# A helical minibinder against a bacterial DUF4160 protein

This site on a bacterial DUF4160 domain-containing protein mixes exposed aromatic rings and a methionine with charged side chains and polar loop backbone. A binder has to cover the nonpolar surface without stranding the polar groups beside it.

Target sequence: MPKVFEINGYKFFFFANEGNPRESLHIHIRKGERVAKFWIEPQVMLAENYGFRSQELSWIQEEIERNQVLIQGKWNDFFNA

Starting 65-residue minibinder: QRSFFEEAYRELKRLATTRGLEAAERRMEEIIDEYKGAAPNAREAGRVMVALLDIYDEVAEEVEQ

In silico complex, binder last:
């Protein structure tokens, strides 16, 4: 599983098999026993949540927004190269 | 008797050693998808998903050594 980045114990990553059929740009987050998935395009939006509280999800969304260029670049490198 | 997680570990380790880490990761994703909808609530689904992710990470480290 390619790790995109980690901050404050939150691991942001992709699954290797996201390309069949190709889904829209998205990212997974894990911390402790909690997992979430966010769509990034056309806008950053929660797709799935397993255990994160609303305050954590808001912070995660902000971190994704701050790092959109990095995330897009790593997605393209992993899935389009 | 073996637990669900013990069986998952053995299956992923076998796949990683016979077919490679990419095959093991695909299998882990299949197991996760199967149990997302079966869990009684989101917190329990998260616990199962994290446990499976941790099992895969352990298998990957063992194979890469």
């Amino acid at each position: 599983m390619p790790k995109v980045f980690e901050i404050n114990g939150y691991k942001f990553f992709f699954f290797a098999n996201e390309g069949n059929p190709r889904e829209s740009l998205h990212i997974h987050i894990r911390k402790g026993e909690r997992v979430a998935k966010f769509w990034i395009e056309p806008q950053v939006m929660l797709a799935e949540n397993y255990g994160f509280r609303s305050q954590e999800l808001s912070w995660i969304q902000e971190e994704i927004e701050r790092n959109q260029v990095l995330i897009q670049g790593k997605w393209n490198d992993f899935f389009n190269a | 008797q073996r637990s669900f997680f013990e069986e998952a570990y053995r299956e992923l380790k076998r796949l990683a050693t016979t077919r490679g880490l990419e095959a093991a990761e695909r299998r882990m994703e299949e197991i996760i998808d199967e149990y997302k909808g079966a869990a009684p609530n989101a917190r329990e689904a998260g616990r199962v998903m994290v446990a499976l992710l941790d099992i895969y990470d352990e298998v990957a480290e063992e194979v890469e050594q």

All structures and outcomes here are computed, and none has been confirmed by experiment. Each variant is compared with the baseline, the best design so far, and its mutations are dropped unless stated otherwise. Residues belong to the binder unless marked as the target's.

## The face of helices 2 and 3

K36Y and D57N replace K36, which pairs with target E48 and rests on target Y50, and D57, which pairs with target R30. In this variant, the predicted interaction is weakened. No reliable bound structure emerges, but the removal of both salt-bridging charges is a plausible cause.

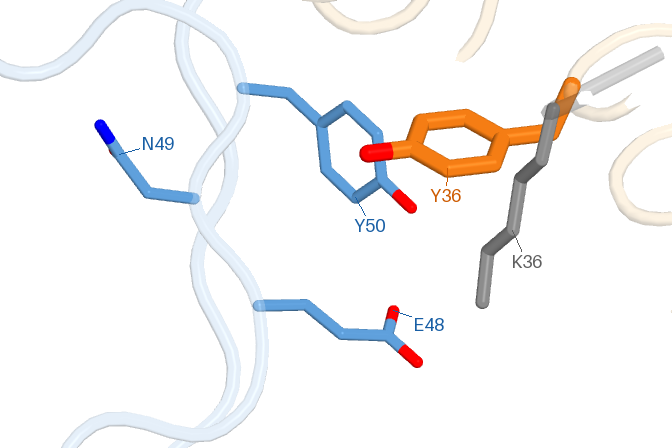
K36Y is overlaid on the baseline pose, with the old side chain gray, the new one orange, and target E48, N49 and Y50 blue. In every panel, a dashed line is a polar contact in that particular model; the text counts only contacts that most of the models share.

E25I, K36L and L53K alter E25, which hydrogen-bonds to the backbone of target M1 and A16, the salt-bridging K36, and L53, which lies against target M1, F15 and R30. The computed binding outcome is a loss. The pose is uncertain, though isoleucine lacks side-chain hydrogen bonds and lysine probably suits neither nonpolar neighbours nor an arginine.

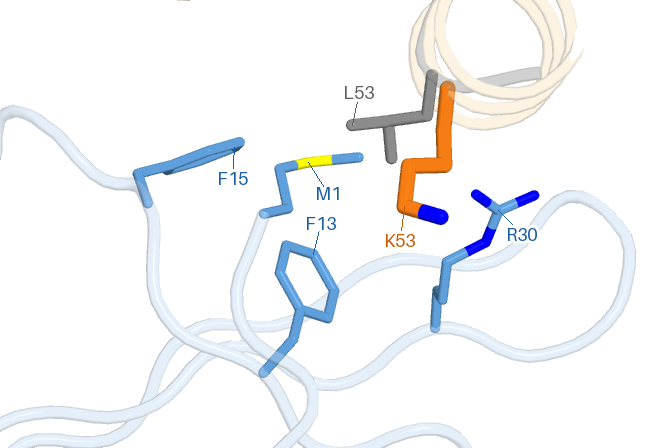
L53K is overlaid on the baseline pose near target M1, F13, F15 and R30.

Next come R26L, E29L and G46F. R26 touches target N17, E29 touches target F15 and hydrogen-bonds to target N17, and G46 grazes target E33, V35 and Y50. Predicted affinity worsens. Without a dependable structure, crowding at position 46 and lost polar contacts remain conjectures.

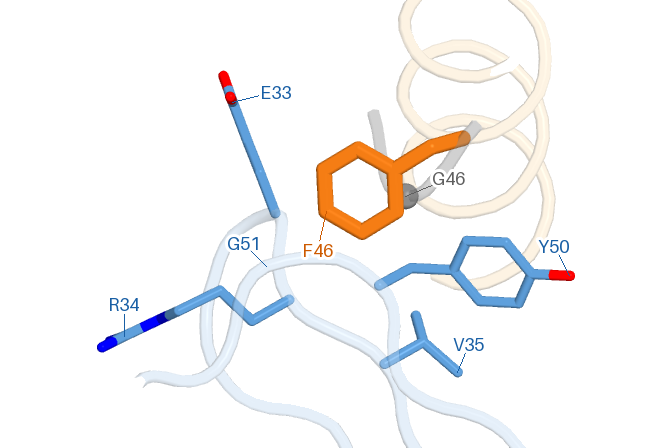
G46F is shown with target E33, V35 and Y50.

R26E and E29Q change the same neighbours of target N17, while V63L alters a residue with no stable target contact. Once these are made, the modelled interaction is preserved. The new contacts are unresolved, but long polar side chains may serve here without the original charges.

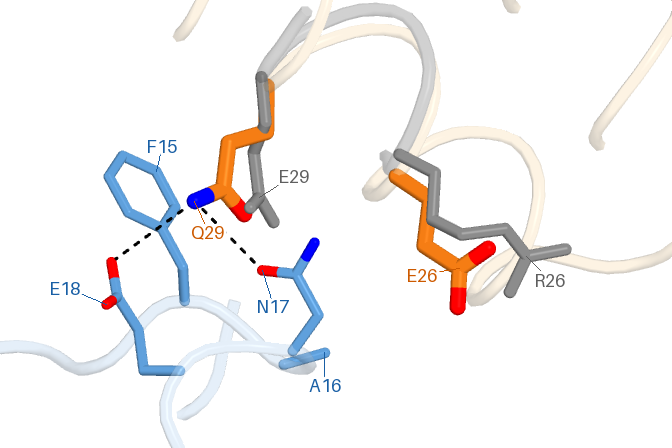
E29Q and R26E appear beside target F15, A16, N17 and E18.

E25P, D54A and D57P replace the backbone-binding glutamate and both aspartates that pair with target R30. In this variant, the predicted interaction is weaker. No trustworthy pose results; beyond the loss of the acids, the prolines may distort both helices.

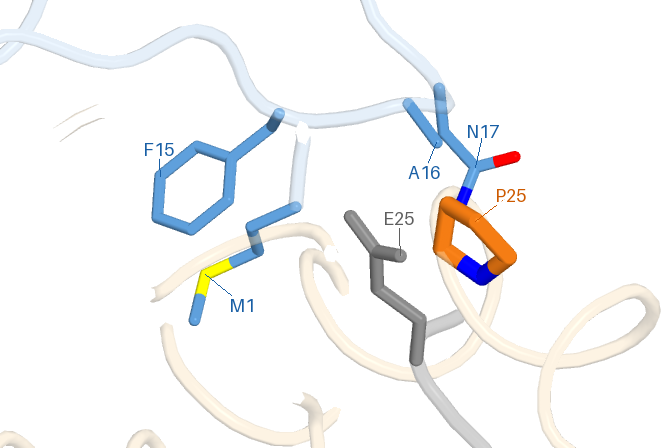
E25P is overlaid on the baseline pose near target M1, F15, A16 and N17.

## Around target R30 and E33

R47A removes a salt bridge to target E33, and L53M replaces the leucine against target M1, F15 and R30. The predicted outcome is a large gain, and both mutations enter the baseline. A47 forms a backbone-to-backbone hydrogen bond with target E33, and M53 reaches target F13 and V35 as well as M1 and F15. D57 loses its salt bridge and V50 its contact with target G32. A closer backbone approach and a flexible nonpolar side chain may outweigh these losses, though neither mutation is isolated.

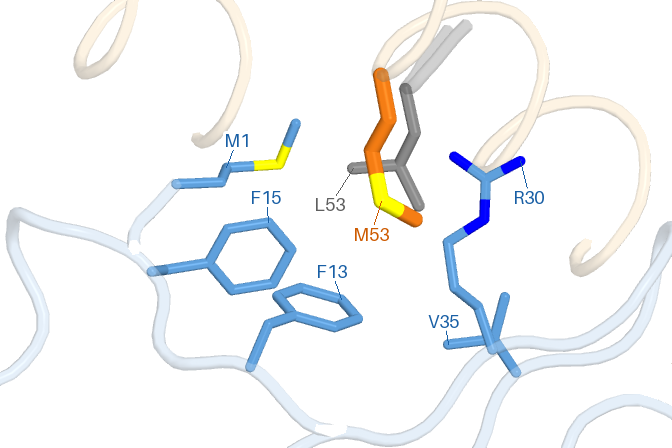
L53M is shown among target M1, F13, F15, R30 and V35.

E29W and D54Q follow. E29 now hydrogen-bonds to target A16 and N17, and D54 holds the remaining salt bridge to target R30. Expected affinity worsens sharply. The binder cannot be placed reliably, but a bulky ring against the loop and the lost charge could each contribute.

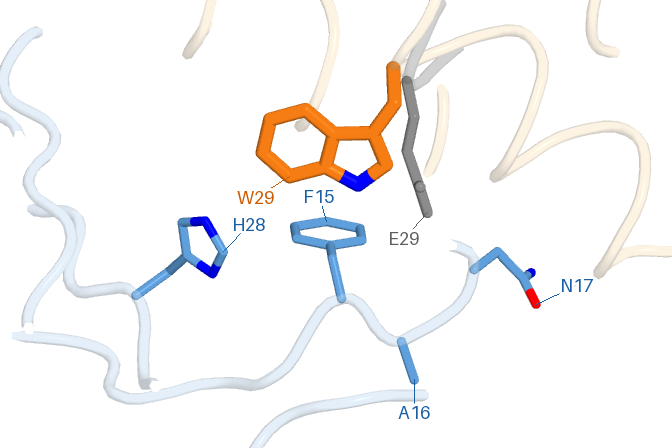
E29W appears with target F15, A16, N17 and H28.

E22L, I32M and V50S change E22, which skims target N17, I32, which touches target F15, and V50, which touches target R30 and E33. Once these are made, the predicted interaction is strengthened, and all three are kept. L22 meets target A16, M32 stays on target F15, and S50 hydrogen-bonds to target R30 and the backbone of target G32. M53 trades target F15 for R30, and the D57 salt bridge returns. Serine plausibly suits this polar edge, although the added nonpolar contact may also help.

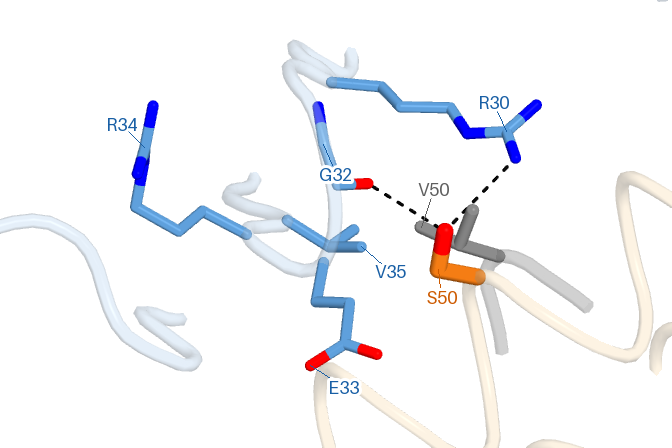
V50S is shown with target R30, G32 and E33.

## The target N17 loop and Y50 ring

R26N shortens the side chain on target N17, and G46N enlarges the glycine near target E33, V35 and Y50. In this variant, the modelled interaction is greatly weakened. No firm pose is available, but as with G46F, there may be little room for a side chain.

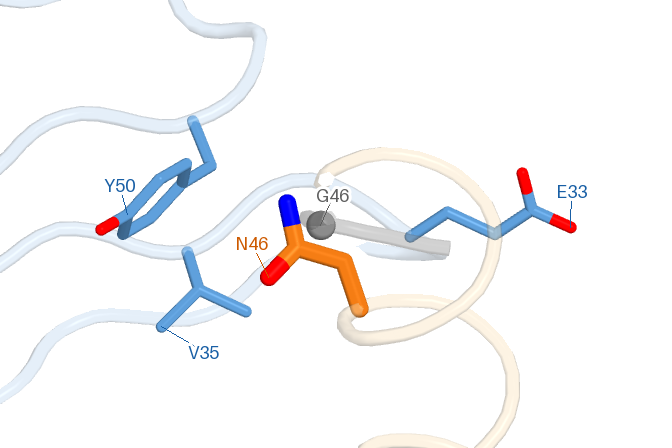
G46N appears beside target E33, V35 and Y50.

R26K, E29K and K36H replace R26 on target N17, E29 on target F15 near the like-charged target E18, and K36, the partner of target E48. The computed binding outcome is a wash. K26 and K29 keep the old packing, while H36 gives up the salt bridge and hydrogen-bonds to target Y50. That bond and relief of charge repulsion may offset the lost pair.

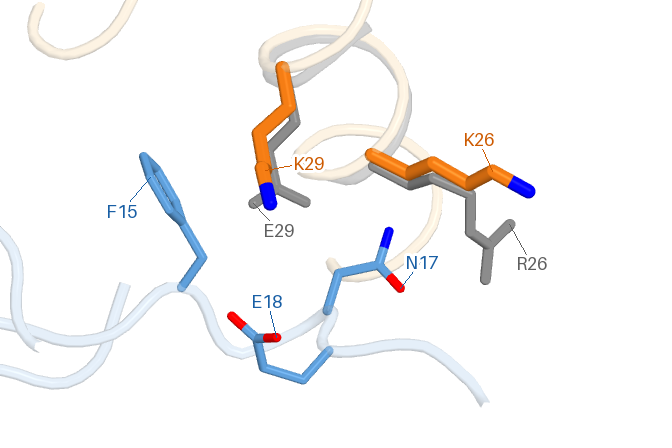
E29K and R26K are shown with target F15, N17 and E18.

Next are E25F, M49F and M53E. E25 binds the target backbone, M49 covers target V35 and Y50, and M53 contacts target M1, F13, R30 and V35. Predicted affinity falls steeply. The geometry is uncertain, but a charge in a largely nonpolar patch is probably costly, as are the lost hydrogen bonds.

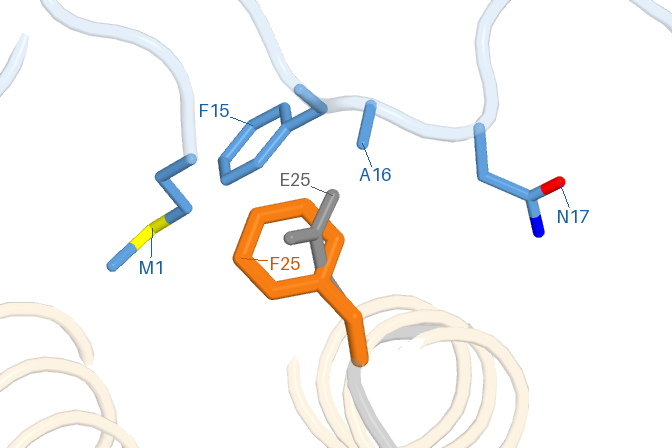
E25F is overlaid on the baseline pose near target M1, F15, A16 and N17.

E25M replaces the same glutamate, and A45W enlarges an alanine on target Y50. Once these are made, the predicted interaction is severely undermined. M25 touches target M1, P2 and A16 without hydrogen bonds, W45 stays on target Y50, and K36 loses its salt bridge. New hydrogen bonds from E29 to the target loop apparently cannot compensate.

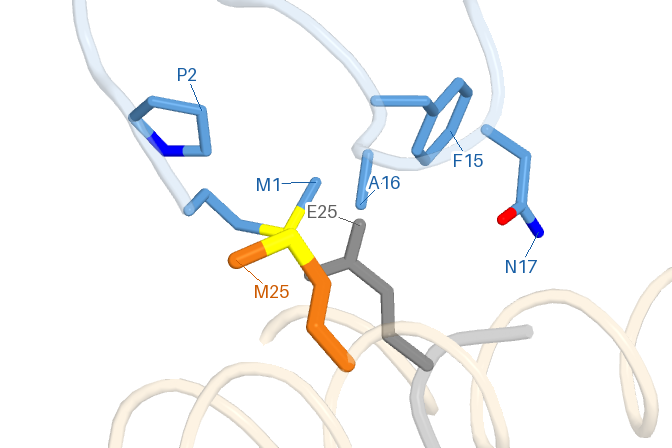
E25M is shown with target M1, P2, F15, A16 and N17.

E29Q neutralizes the acid on target F15 near target E18, and A45I replaces the alanine on target Y50. In this variant, the modelled interaction is strengthened, and both mutations carry forward. Each keeps its aromatic partner, although M28 leaves target M1. Less repulsion, fuller coverage of the tyrosine, or both may explain the gain.

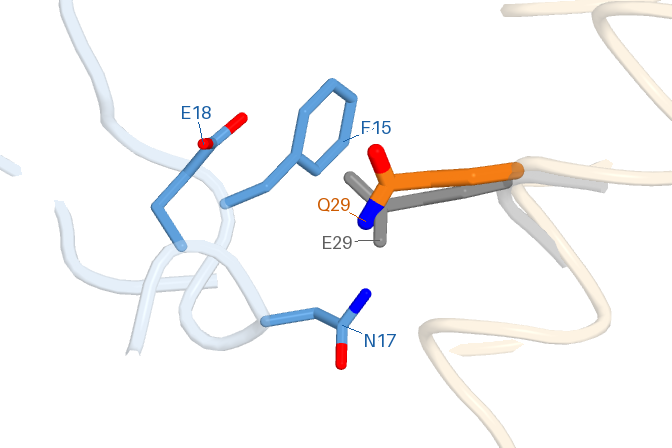
E29Q appears beside target F15, N17 and E18.

## Along helix 3

D54E lengthens the acid paired with target R30, and D57L replaces one that now only brushes target M1 and R30. Against the baseline, predicted binding is about even. E54 keeps the salt bridge and both L57 and M28 gain target M1, but target R30 loses its contact with M53 and a backbone hydrogen bond involving S50. These changes may cancel.

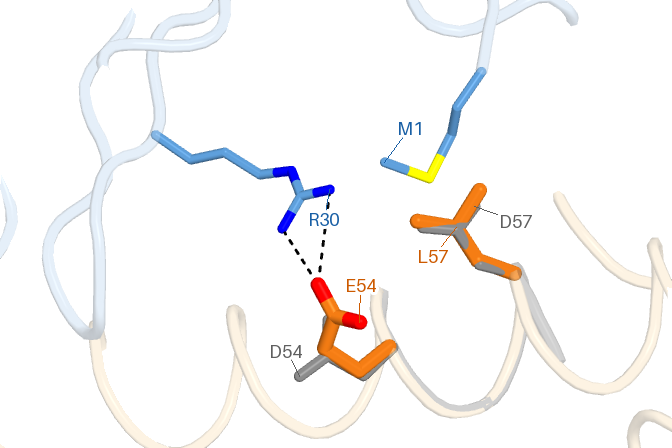
D57L and D54E are shown with target M1 and R30.

A42P, M49L and D57E follow, changing A42 on target Y50, M49 on target V35 and Y50, and the loosely engaged D57. Expected affinity improves, and this variant becomes the baseline. P42 has no lasting contact, L49 keeps only target Y50, and E57 and M28 reach target M1. L22 and Q29 gain hydrogen bonds to target N17, so the benefit may come from subtle reseating of the binder.

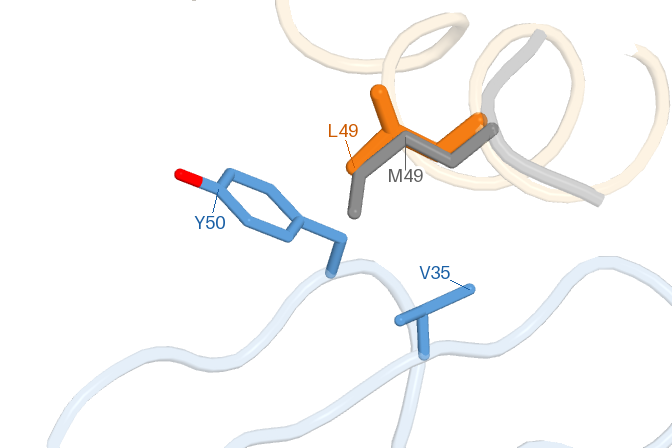
M49L appears beside target V35 and Y50.

## Position 26 and the outer surface

T18E and P40S alter residues with no stable target contact, while R26A truncates the arginine on target N17. Once these are made, the computed interaction is badly undermined. A26 loses its contact and the binder shifts: R2 and F4 engage the target, while L22 leaves target A16 and N17, and E25 stops packing against target M1. R26 may help to hold the original orientation.

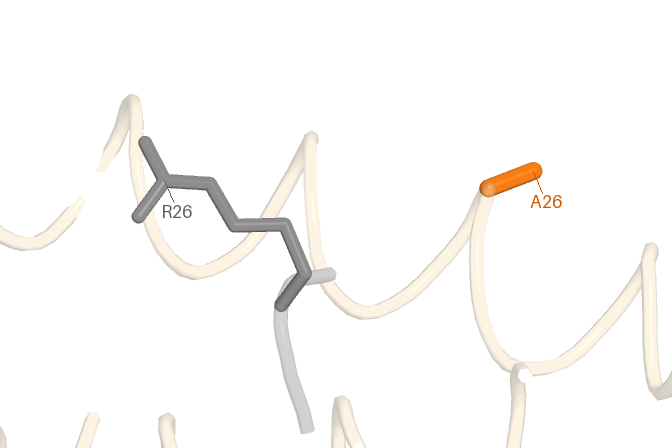
R26A is shown with the baseline binder overlaid on the new pose.

T18E and R26A are then made without P40S, again removing the side chain on target N17. In this variant, the predicted interaction is far weaker, and the pose is unresolved. The loss therefore does not require P40S. R26A is the likelier cause, but T18E is not excluded.

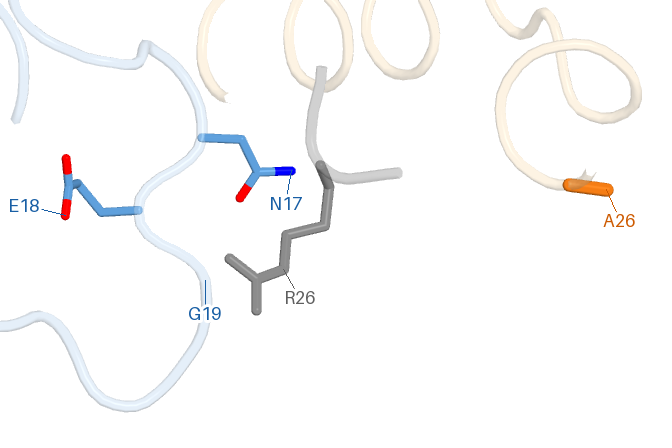
R26A is overlaid on the baseline pose near target N17, E18 and G19.

K13M, P40S and E64N change residues in helix 1, a loop and helix 3, none in steady contact with the target. The predicted binding outcome is essentially unchanged. The new residues also stay off the interface, which probably explains the result.

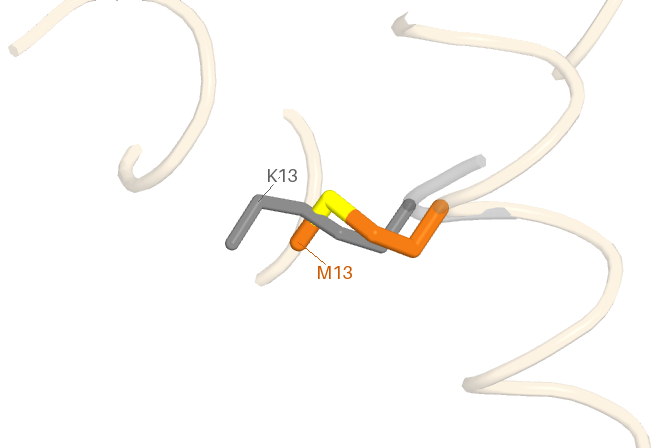
K13M is shown with no target residue close enough to draw.

## What the site favors

The best design carries E22L, E29Q, I32M, A42P, A45I, R47A, M49L, V50S, L53M and D57E, and its predicted binding is far better than that of the starting design.

Final sequence: QRSFFEEAYRELKRLATTRGLLAAERRMQEIMDEYKGAAPNPREIGAVLSALMDIYEEVAEEVEQ

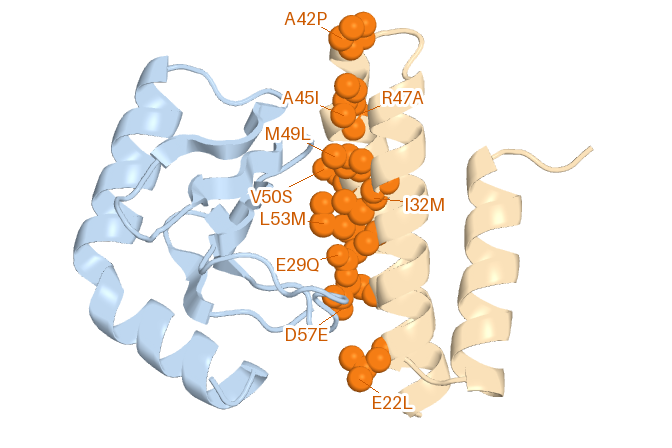
The final complex shows the target in pale blue, the binder in pale orange and the mutated side chains as orange spheres.

The predictions favor a flexible nonpolar centre, with M53 against target M1, F13, F15 and V35, and M28 and M32 on target F15. Medium-sized aliphatic residues at 45 and 49 cover target Y50, and L22 covers target A16.

Around this centre, they favor hydrogen bonds to the target backbone from E25, Q29, S50 and the main chain of a small residue at 47. An acid at 54 pairs with target R30. Position 36 appears to accept lysine or histidine beside target Y50, and position 26 a long polar side chain of either charge.

The predictions disfavor a charge at 53, nonpolar replacements at 25, loss of the acid at 54, leucine or tryptophan at 29, tryptophan at 45, short or nonpolar residues at 26, and enlargement of G46. Because every variant combines mutations, these preferences are inferences about individual positions.